# Side-chain changes in an antibody Fv modelled against a Halobacteriovorax FHA domain-containing protein

The target is an FHA domain-containing protein from Halobacteriovorax.

Target sequence, possibly a single domain: MICFEITDSSTPYILGSHTYKGNILTIGHSNSCTLIDPKSENLEMSLSKDKLYIENLRAGYFYKVNGKKISGKKVIAKGDVVNFSNITFTVLEFSYNHIDPITDIDNLYKKRIEESPELEEILSLIEKEFIHLEKIKYDEK

Starting Fv, numbered sequentially along its heavy (H:) and light (L:) chains: VH: QVQLVESGGNVVQPGRSLRLSCTASGFTSRNYTMHWVRQAPDKGLEWVAIIDSSNGKTFYADSVKGRFTISRDNSKDTLYLQMNSLRAEDTAVYYCAKLKYNTQYNLLEQVWGQGTTVTVSS VL: DIQMTQSPSTLSASVGDRVTITCRASQSVKALLAWYQQKPGKAPKLLIYKTSILQSGVPSRFSGSGSGTEFTLTISGLQPDDFATYYCQQLTTVYTFGQGTKVEIK

Every structure and outcome described here comes from computational prediction of the complex, and none is measured.

## Trial 1. L:Y95→M

The change L:Y95→M brings a large predicted loss, and the starting design remains the incumbent, the best design so far. The tyrosine, in CDR-L3, rests against target P12 and hydrogen-bonds to the backbone of target Y13. With methionine, the Fv cannot be placed reliably on the target, which suggests that the ring, its hydroxyl or both help anchor the complex.

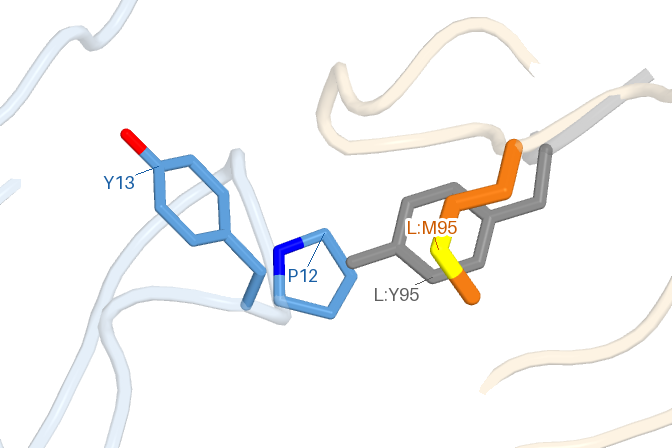
L:Y95→M beside target P12 and Y13, with the old side chain in gray, the new one in orange and target residues in blue. Dashes in these pictures mark polar contacts in a single prediction; the text counts only contacts that most of the models share.

## Trial 2. H:N55→S

With H:N55→S, the modelled interaction gets stronger, and the variant becomes the incumbent. The CDR-H2 asparagine forms a hydrogen bond to the backbone of target T7, whereas serine simply sits against that residue. Since the design improves despite losing the bond, the shorter side chain may fit this strand more comfortably.

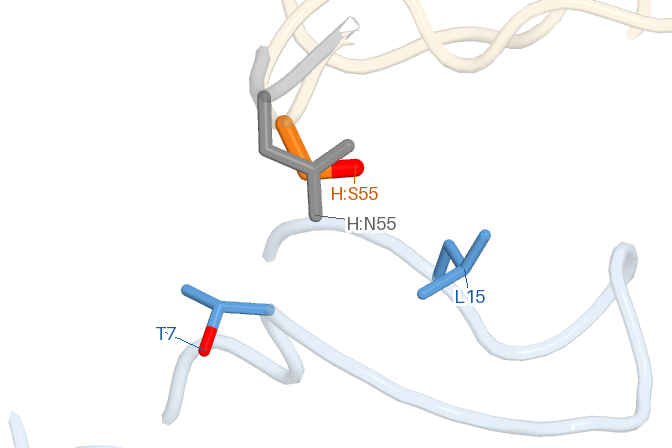
H:N55→S with target T7 and L15.

## Trial 3. L:S52→N

L:S52→N leaves the prediction essentially unchanged and is not carried forward. Neither serine nor asparagine makes a lasting contact with the target from this CDR-L2 position, so the exchange probably has little to act on.

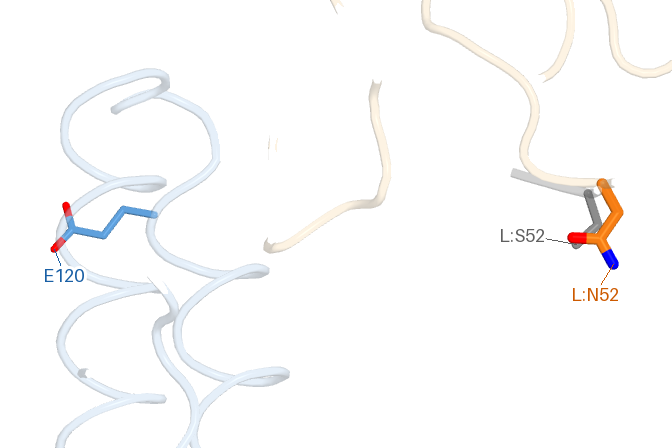
L:S52→N shown with target E120.

## Trial 4. H:F59→L + H:Y101→F

The pair H:F59→L + H:Y101→F is computed to be unfavorable, and the incumbent stands. In CDR-H2, H:F59 covers target S10, P12 and L15, while leucine only grazes P12. In CDR-H3, H:F101 retains the tyrosine's contacts with target Y13 and L35. Elsewhere, H:K57 gains a hydrogen bond to the backbone of target S9. Reduced packing at H:59 is a plausible cause, but it cannot be separated from removal of the hydroxyl at H:101.

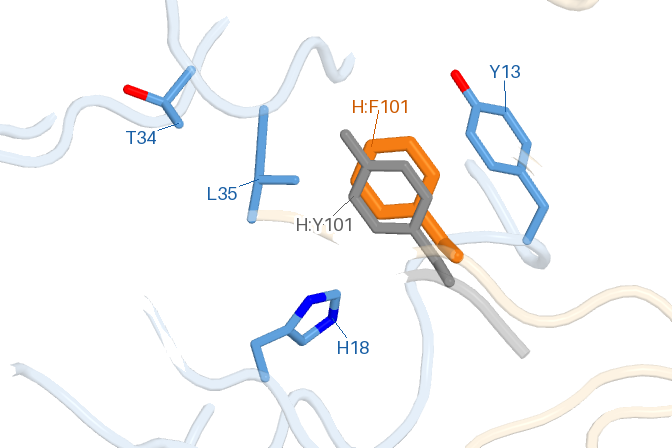
H:Y101→F among target Y13, H18, T34 and L35.

## Trial 5. H:N31→S + H:I50→F

A predicted loss follows H:N31→S + H:I50→F, so neither change is kept. Serine in CDR-H1 preserves the hydrogen bond to the backbone of target S17, and phenylalanine in CDR-H2 still meets target P12. However, L:T92 loses contact with target P38. The bulkier ring might shift how the Fv sits, although the trial isolates neither change.

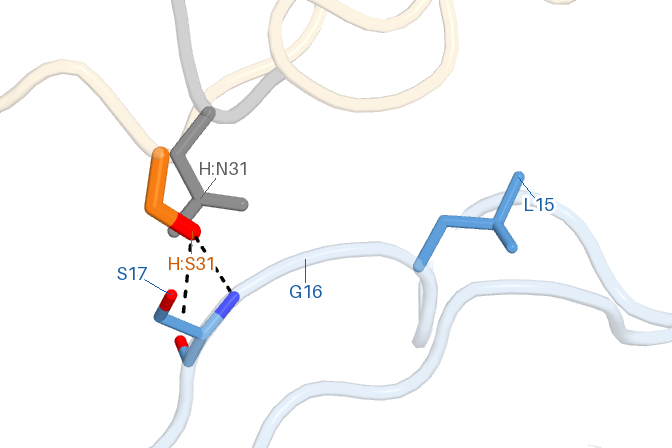
H:N31→S alongside target L15, G16 and S17.

## Trial 6. H:T103→V + L:T92→A

Together, H:T103→V + L:T92→A give a predicted gain, and both enter the incumbent. In CDR-H3, threonine hydrogen-bonds to target H18 and touches L35. Valine, with a methyl in place of the hydroxyl, lies against target Y20 and L35. In CDR-L3, alanine trades the threonine's packing against target P38 for a hydrogen bond from its own backbone to target T11. A better nonpolar match, a closer approach of CDR-L3 or both could account for the gain.

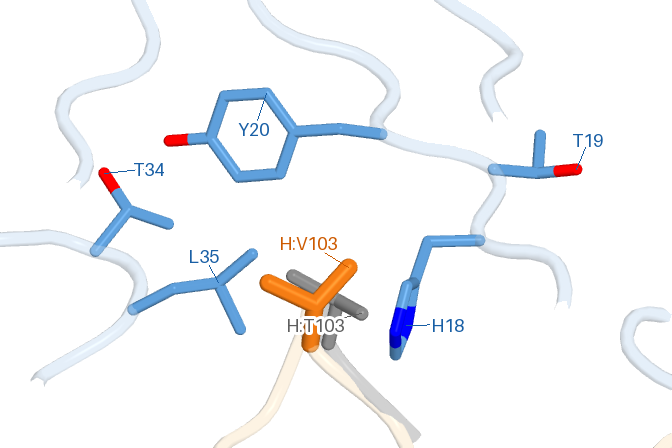
H:T103→V with target H18, Y20 and L35.

## Trial 7. L:Y95→W

L:Y95→W is computed to be strongly unfavorable and is discarded. The incumbent's tyrosine lies against target P12, but tryptophan, like methionine, yields no dependable model of the complex. Aromatic character alone thus seems insufficient, and the site may require the particular size and shape of tyrosine, or its hydroxyl.

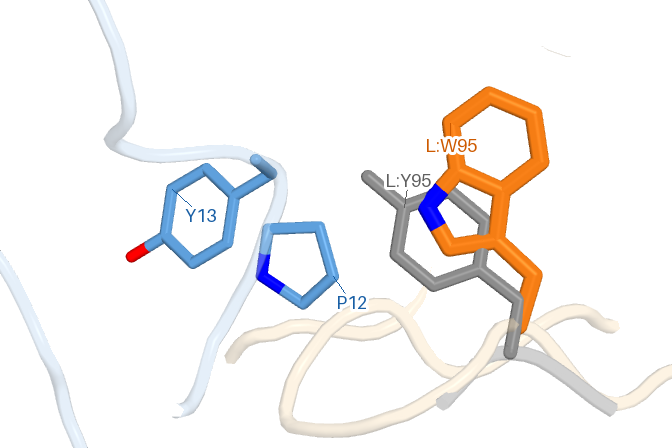
L:Y95→W beside target P12 and Y13.

## Trial 8. H:L99→Q

The change H:L99→Q is computed to be favorable and is carried forward. Leucine at this CDR-H3 position has no persistent target contact, and glutamine only brushes target Y13. So faint a contact does not explain the gain. An indirect effect on the loop's conformation is possible.

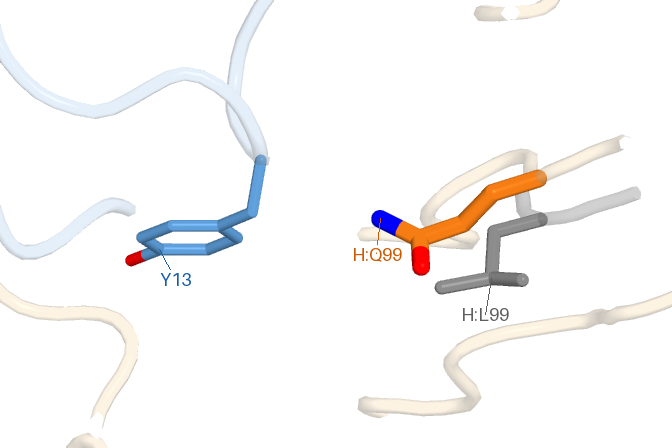
H:L99→Q with target Y13.

## Trial 9. H:V103→T + L:A92→T

Under H:V103→T + L:A92→T, the modelled interaction gets much weaker, and the incumbent is retained. This pair reverses trial 6. H:V103 fits against target H18, Y20 and L35, whereas threonine recovers the H18 hydrogen bond but loses Y20. L:T92 presses on target P38, which alanine touches only lightly.

Elsewhere, H:K57 loses contact with target L15, and L:L91 with target Y13. A new contact between L:T93 and target K39, and the separation of H:D52 from the like-charged target E5, apparently fail to compensate. The result again supports valine and alanine as a pair, without distinguishing their contributions.

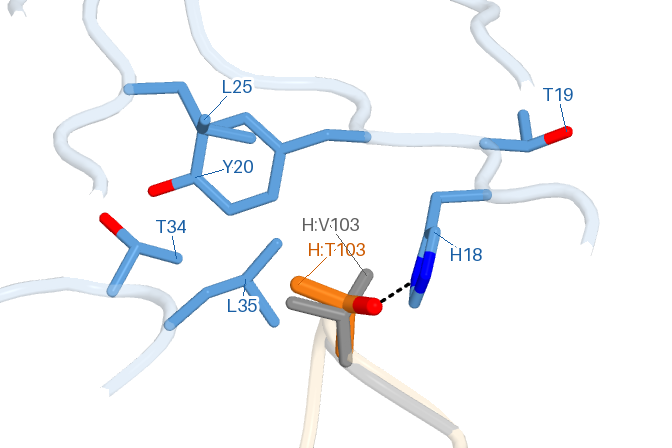
H:V103→T among target H18, Y20, T34 and L35.

## Trial 10. H:D52→S

H:D52→S is computed to be neutral, so aspartate stays. Serine removes a CDR-H2 negative charge close to target E5 while preserving contact with target L15. Elsewhere, H:F59 reaches target S10, the backbone hydrogen bond to target T11 passes from L:L91 to L:A92, and L:Y95 loses its bond to the backbone of target Y13. Either the repulsion costs little, or these shifts offset its relief.

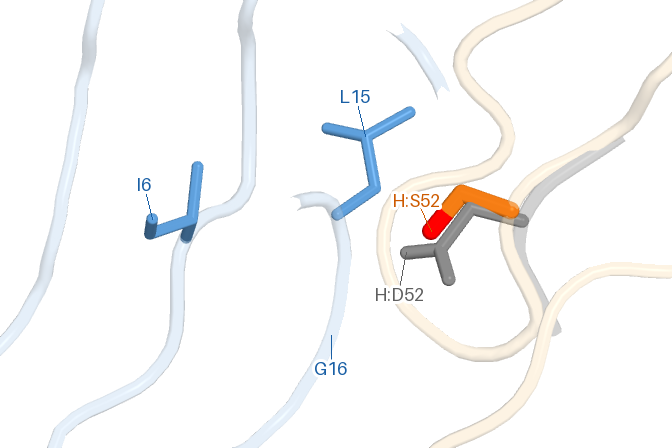
H:D52→S alongside target I6, L15 and G16.

## Trial 11. L:L91→Y

With L:L91→Y, the modelled interaction gets stronger, giving a new incumbent. Both CDR-L3 residues bond to target T11 through their backbone and lean on target Y13. The gain comes even though H:Q104 loses contact with target Y20, and L:Y49 with target Y13. The contacts alone do not explain it, but an aromatic ring may complement Y13 better than leucine does.

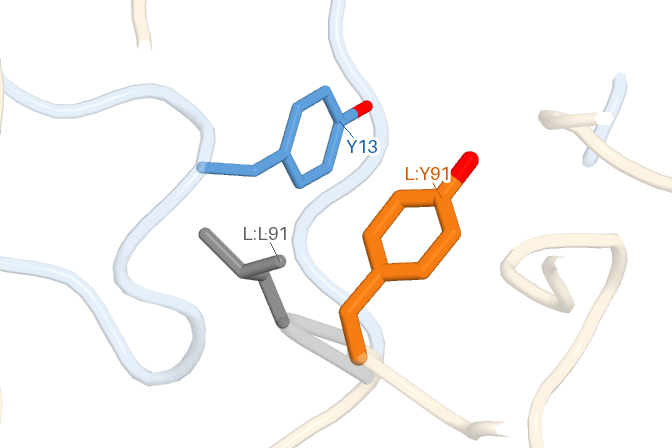
L:L91→Y beside target Y13.

## Trial 12. L:Y91→R

L:Y91→R produces a large predicted loss, and tyrosine is retained. Arginine only skims target T11 and Y13, losing both the backbone hydrogen bond and the close packing. H:K100 also loses its bond to the backbone of target S17, although H:Q104, L:K30 and L:Y49 gain contacts. Because leucine and tyrosine both sit against Y13, this position probably needs a largely nonpolar surface, which a flexible, charged side chain supplies poorly.

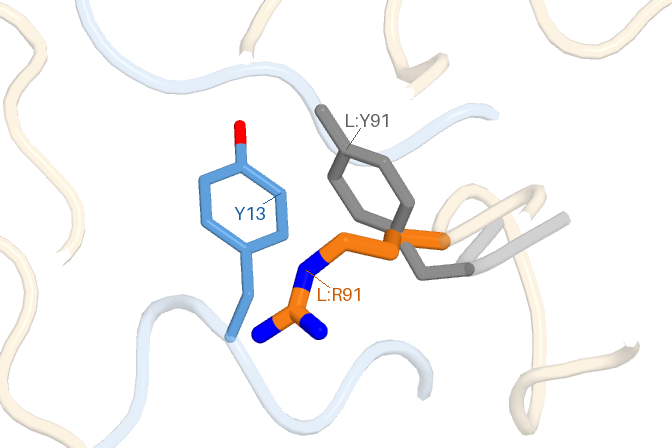
L:Y91→R beside target Y13.

## Trial 13. H:Y105→F

The prediction hardly moves with H:Y105→F, and the incumbent stands. The CDR-H3 tyrosine makes only glancing contact with target K21, and phenylalanine has no stable partner on the target. The hydroxyl therefore appears to contribute little.

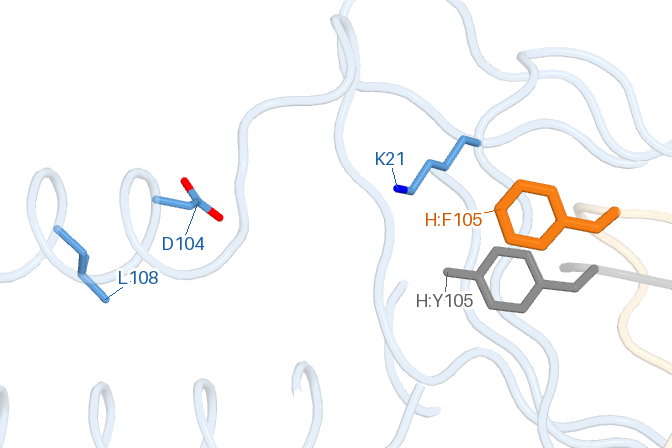
H:Y105→F shown with target K21, D104 and L108.

## Trial 14. L:T93→D

L:T93→D brings neither a predicted gain nor a loss and is not adopted. The CDR-L3 threonine lightly touches target S10, T11, P12 and K39, while aspartate forms a salt bridge with K39. The attraction may be offset by the cost of drawing both charges away from water.

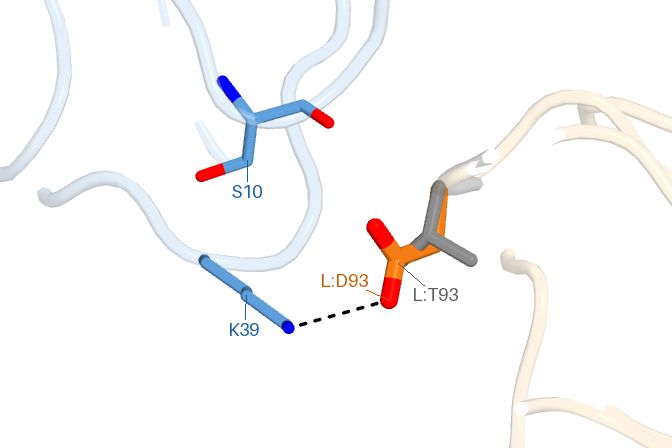
L:T93→D with target S10 and K39.

## Trial 15. L:K30→R

After L:K30→R, the modelled interaction is about as strong as before, so lysine stays. Both side chains extend from CDR-L1 across target H29, I36 and P38, and arginine adds hydrogen bonds to the backbone and side chain of H29. The packing they share may matter more than these extra polar contacts.

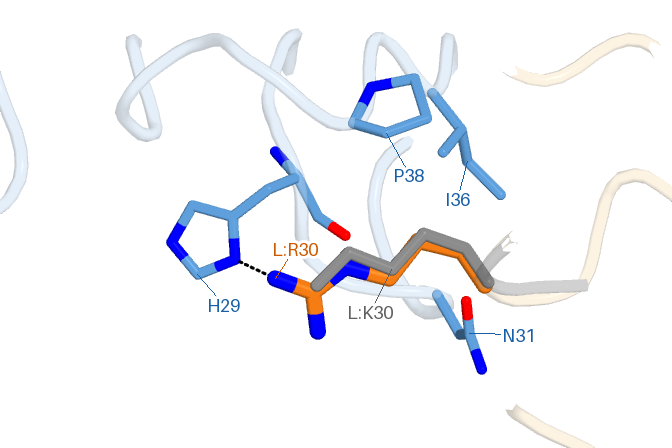
L:K30→R among target H29, N31, I36 and P38.

## Trial 16. H:I50→M + H:Y101→W

The combination H:I50→M + H:Y101→W is computed to be unfavorable and is set aside. Methionine maintains contact with target P12, while tryptophan keeps target Y13 but loses L35. In the light chain, L:Y91 loses its backbone bond to target T11, and L:Y95 its contact with P12. The new shapes may unsettle CDR-L3, but neither change can be blamed individually.

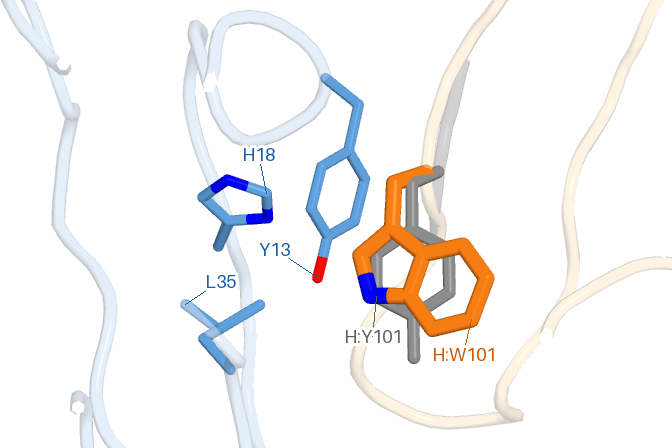
H:Y101→W with target Y13, H18 and L35.

## Trial 17. H:N31→L

H:N31→L has no appreciable predicted effect and is not kept. Asparagine rests against target S17 and hydrogen-bonds to its backbone, whereas leucine scarcely reaches it. That bond thus seems dispensable. This tolerance casts suspicion on H:I50→F in trial 5, though without proving it responsible.

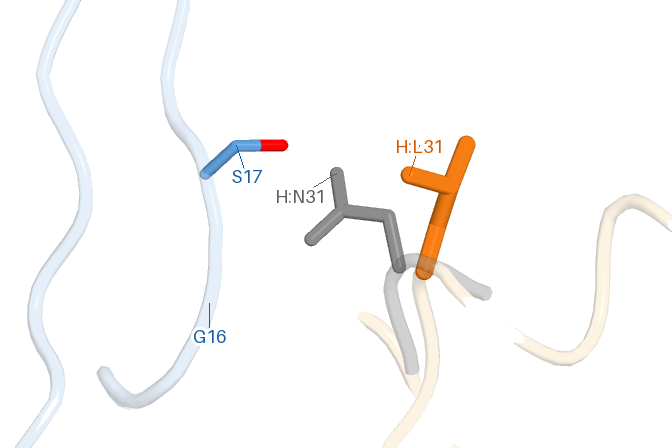
H:N31→L alongside target G16 and S17.

## The resulting design

The best design is the incumbent established in trial 11, carrying H:N55→S + H:L99→Q + H:T103→V + L:L91→Y + L:T92→A. It shows a large predicted gain over the starting Fv, and its interface is modelled with confidence.

Final sequence: VH: QVQLVESGGNVVQPGRSLRLSCTASGFTSRNYTMHWVRQAPDKGLEWVAIIDSSSGKTFYADSVKGRFTISRDNSKDTLYLQMNSLRAEDTAVYYCAKQKYNVQYNLLEQVWGQGTTVTVSS VL: DIQMTQSPSTLSASVGDRVTITCRASQSVKALLAWYQQKPGKAPKLLIYKTSILQSGVPSRFSGSGSGTEFTLTISGLQPDDFATYYCQQYATVYTFGQGTKVEIK

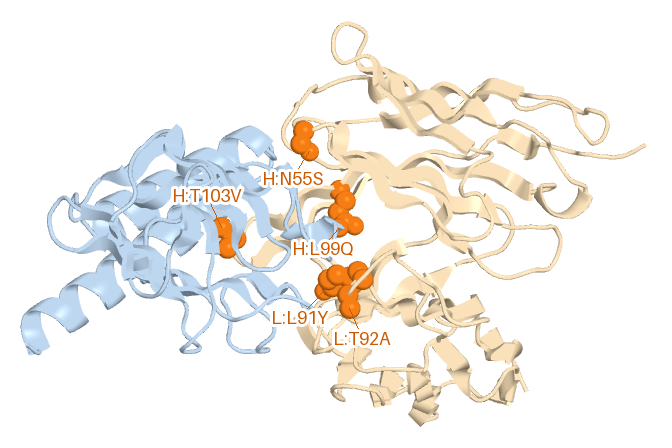
The whole final complex, with the target in pale blue, the binder in pale orange and side chains that differ from the start as orange spheres.

## What the predictions favor

The predictions favor closely fitted aromatic and nonpolar side chains around target P12, Y13, L15 and L35. The clearest evidence lies in CDR-L3, where tyrosine is preferred at both L:95, against P12, and L:91, against Y13. H:I50, H:F59 and H:Y101 complete this surface and seem best preserved, although they are tested only in paired changes. Nonpolar valine at H:103, against target H18, Y20 and L35, is favored together with a small alanine at L:92. Serine at H:55 and glutamine at H:99 also help, for less evident reasons.

Around this core, L:K30 and L:L32 cover target I36 and P38, and H:K57 forms a salt bridge with target D8. Of these, only L:30 is varied, and it accepts either long basic residue. Adding hydrogen bonds there, adding a salt bridge at L:93 or removing the charge at H:52 brings no predicted benefit. The changes to avoid are methionine or tryptophan at L:95, arginine at L:91, the return of threonine at both H:103 and L:92, and combinations that loosen the packing around target P12 and Y13.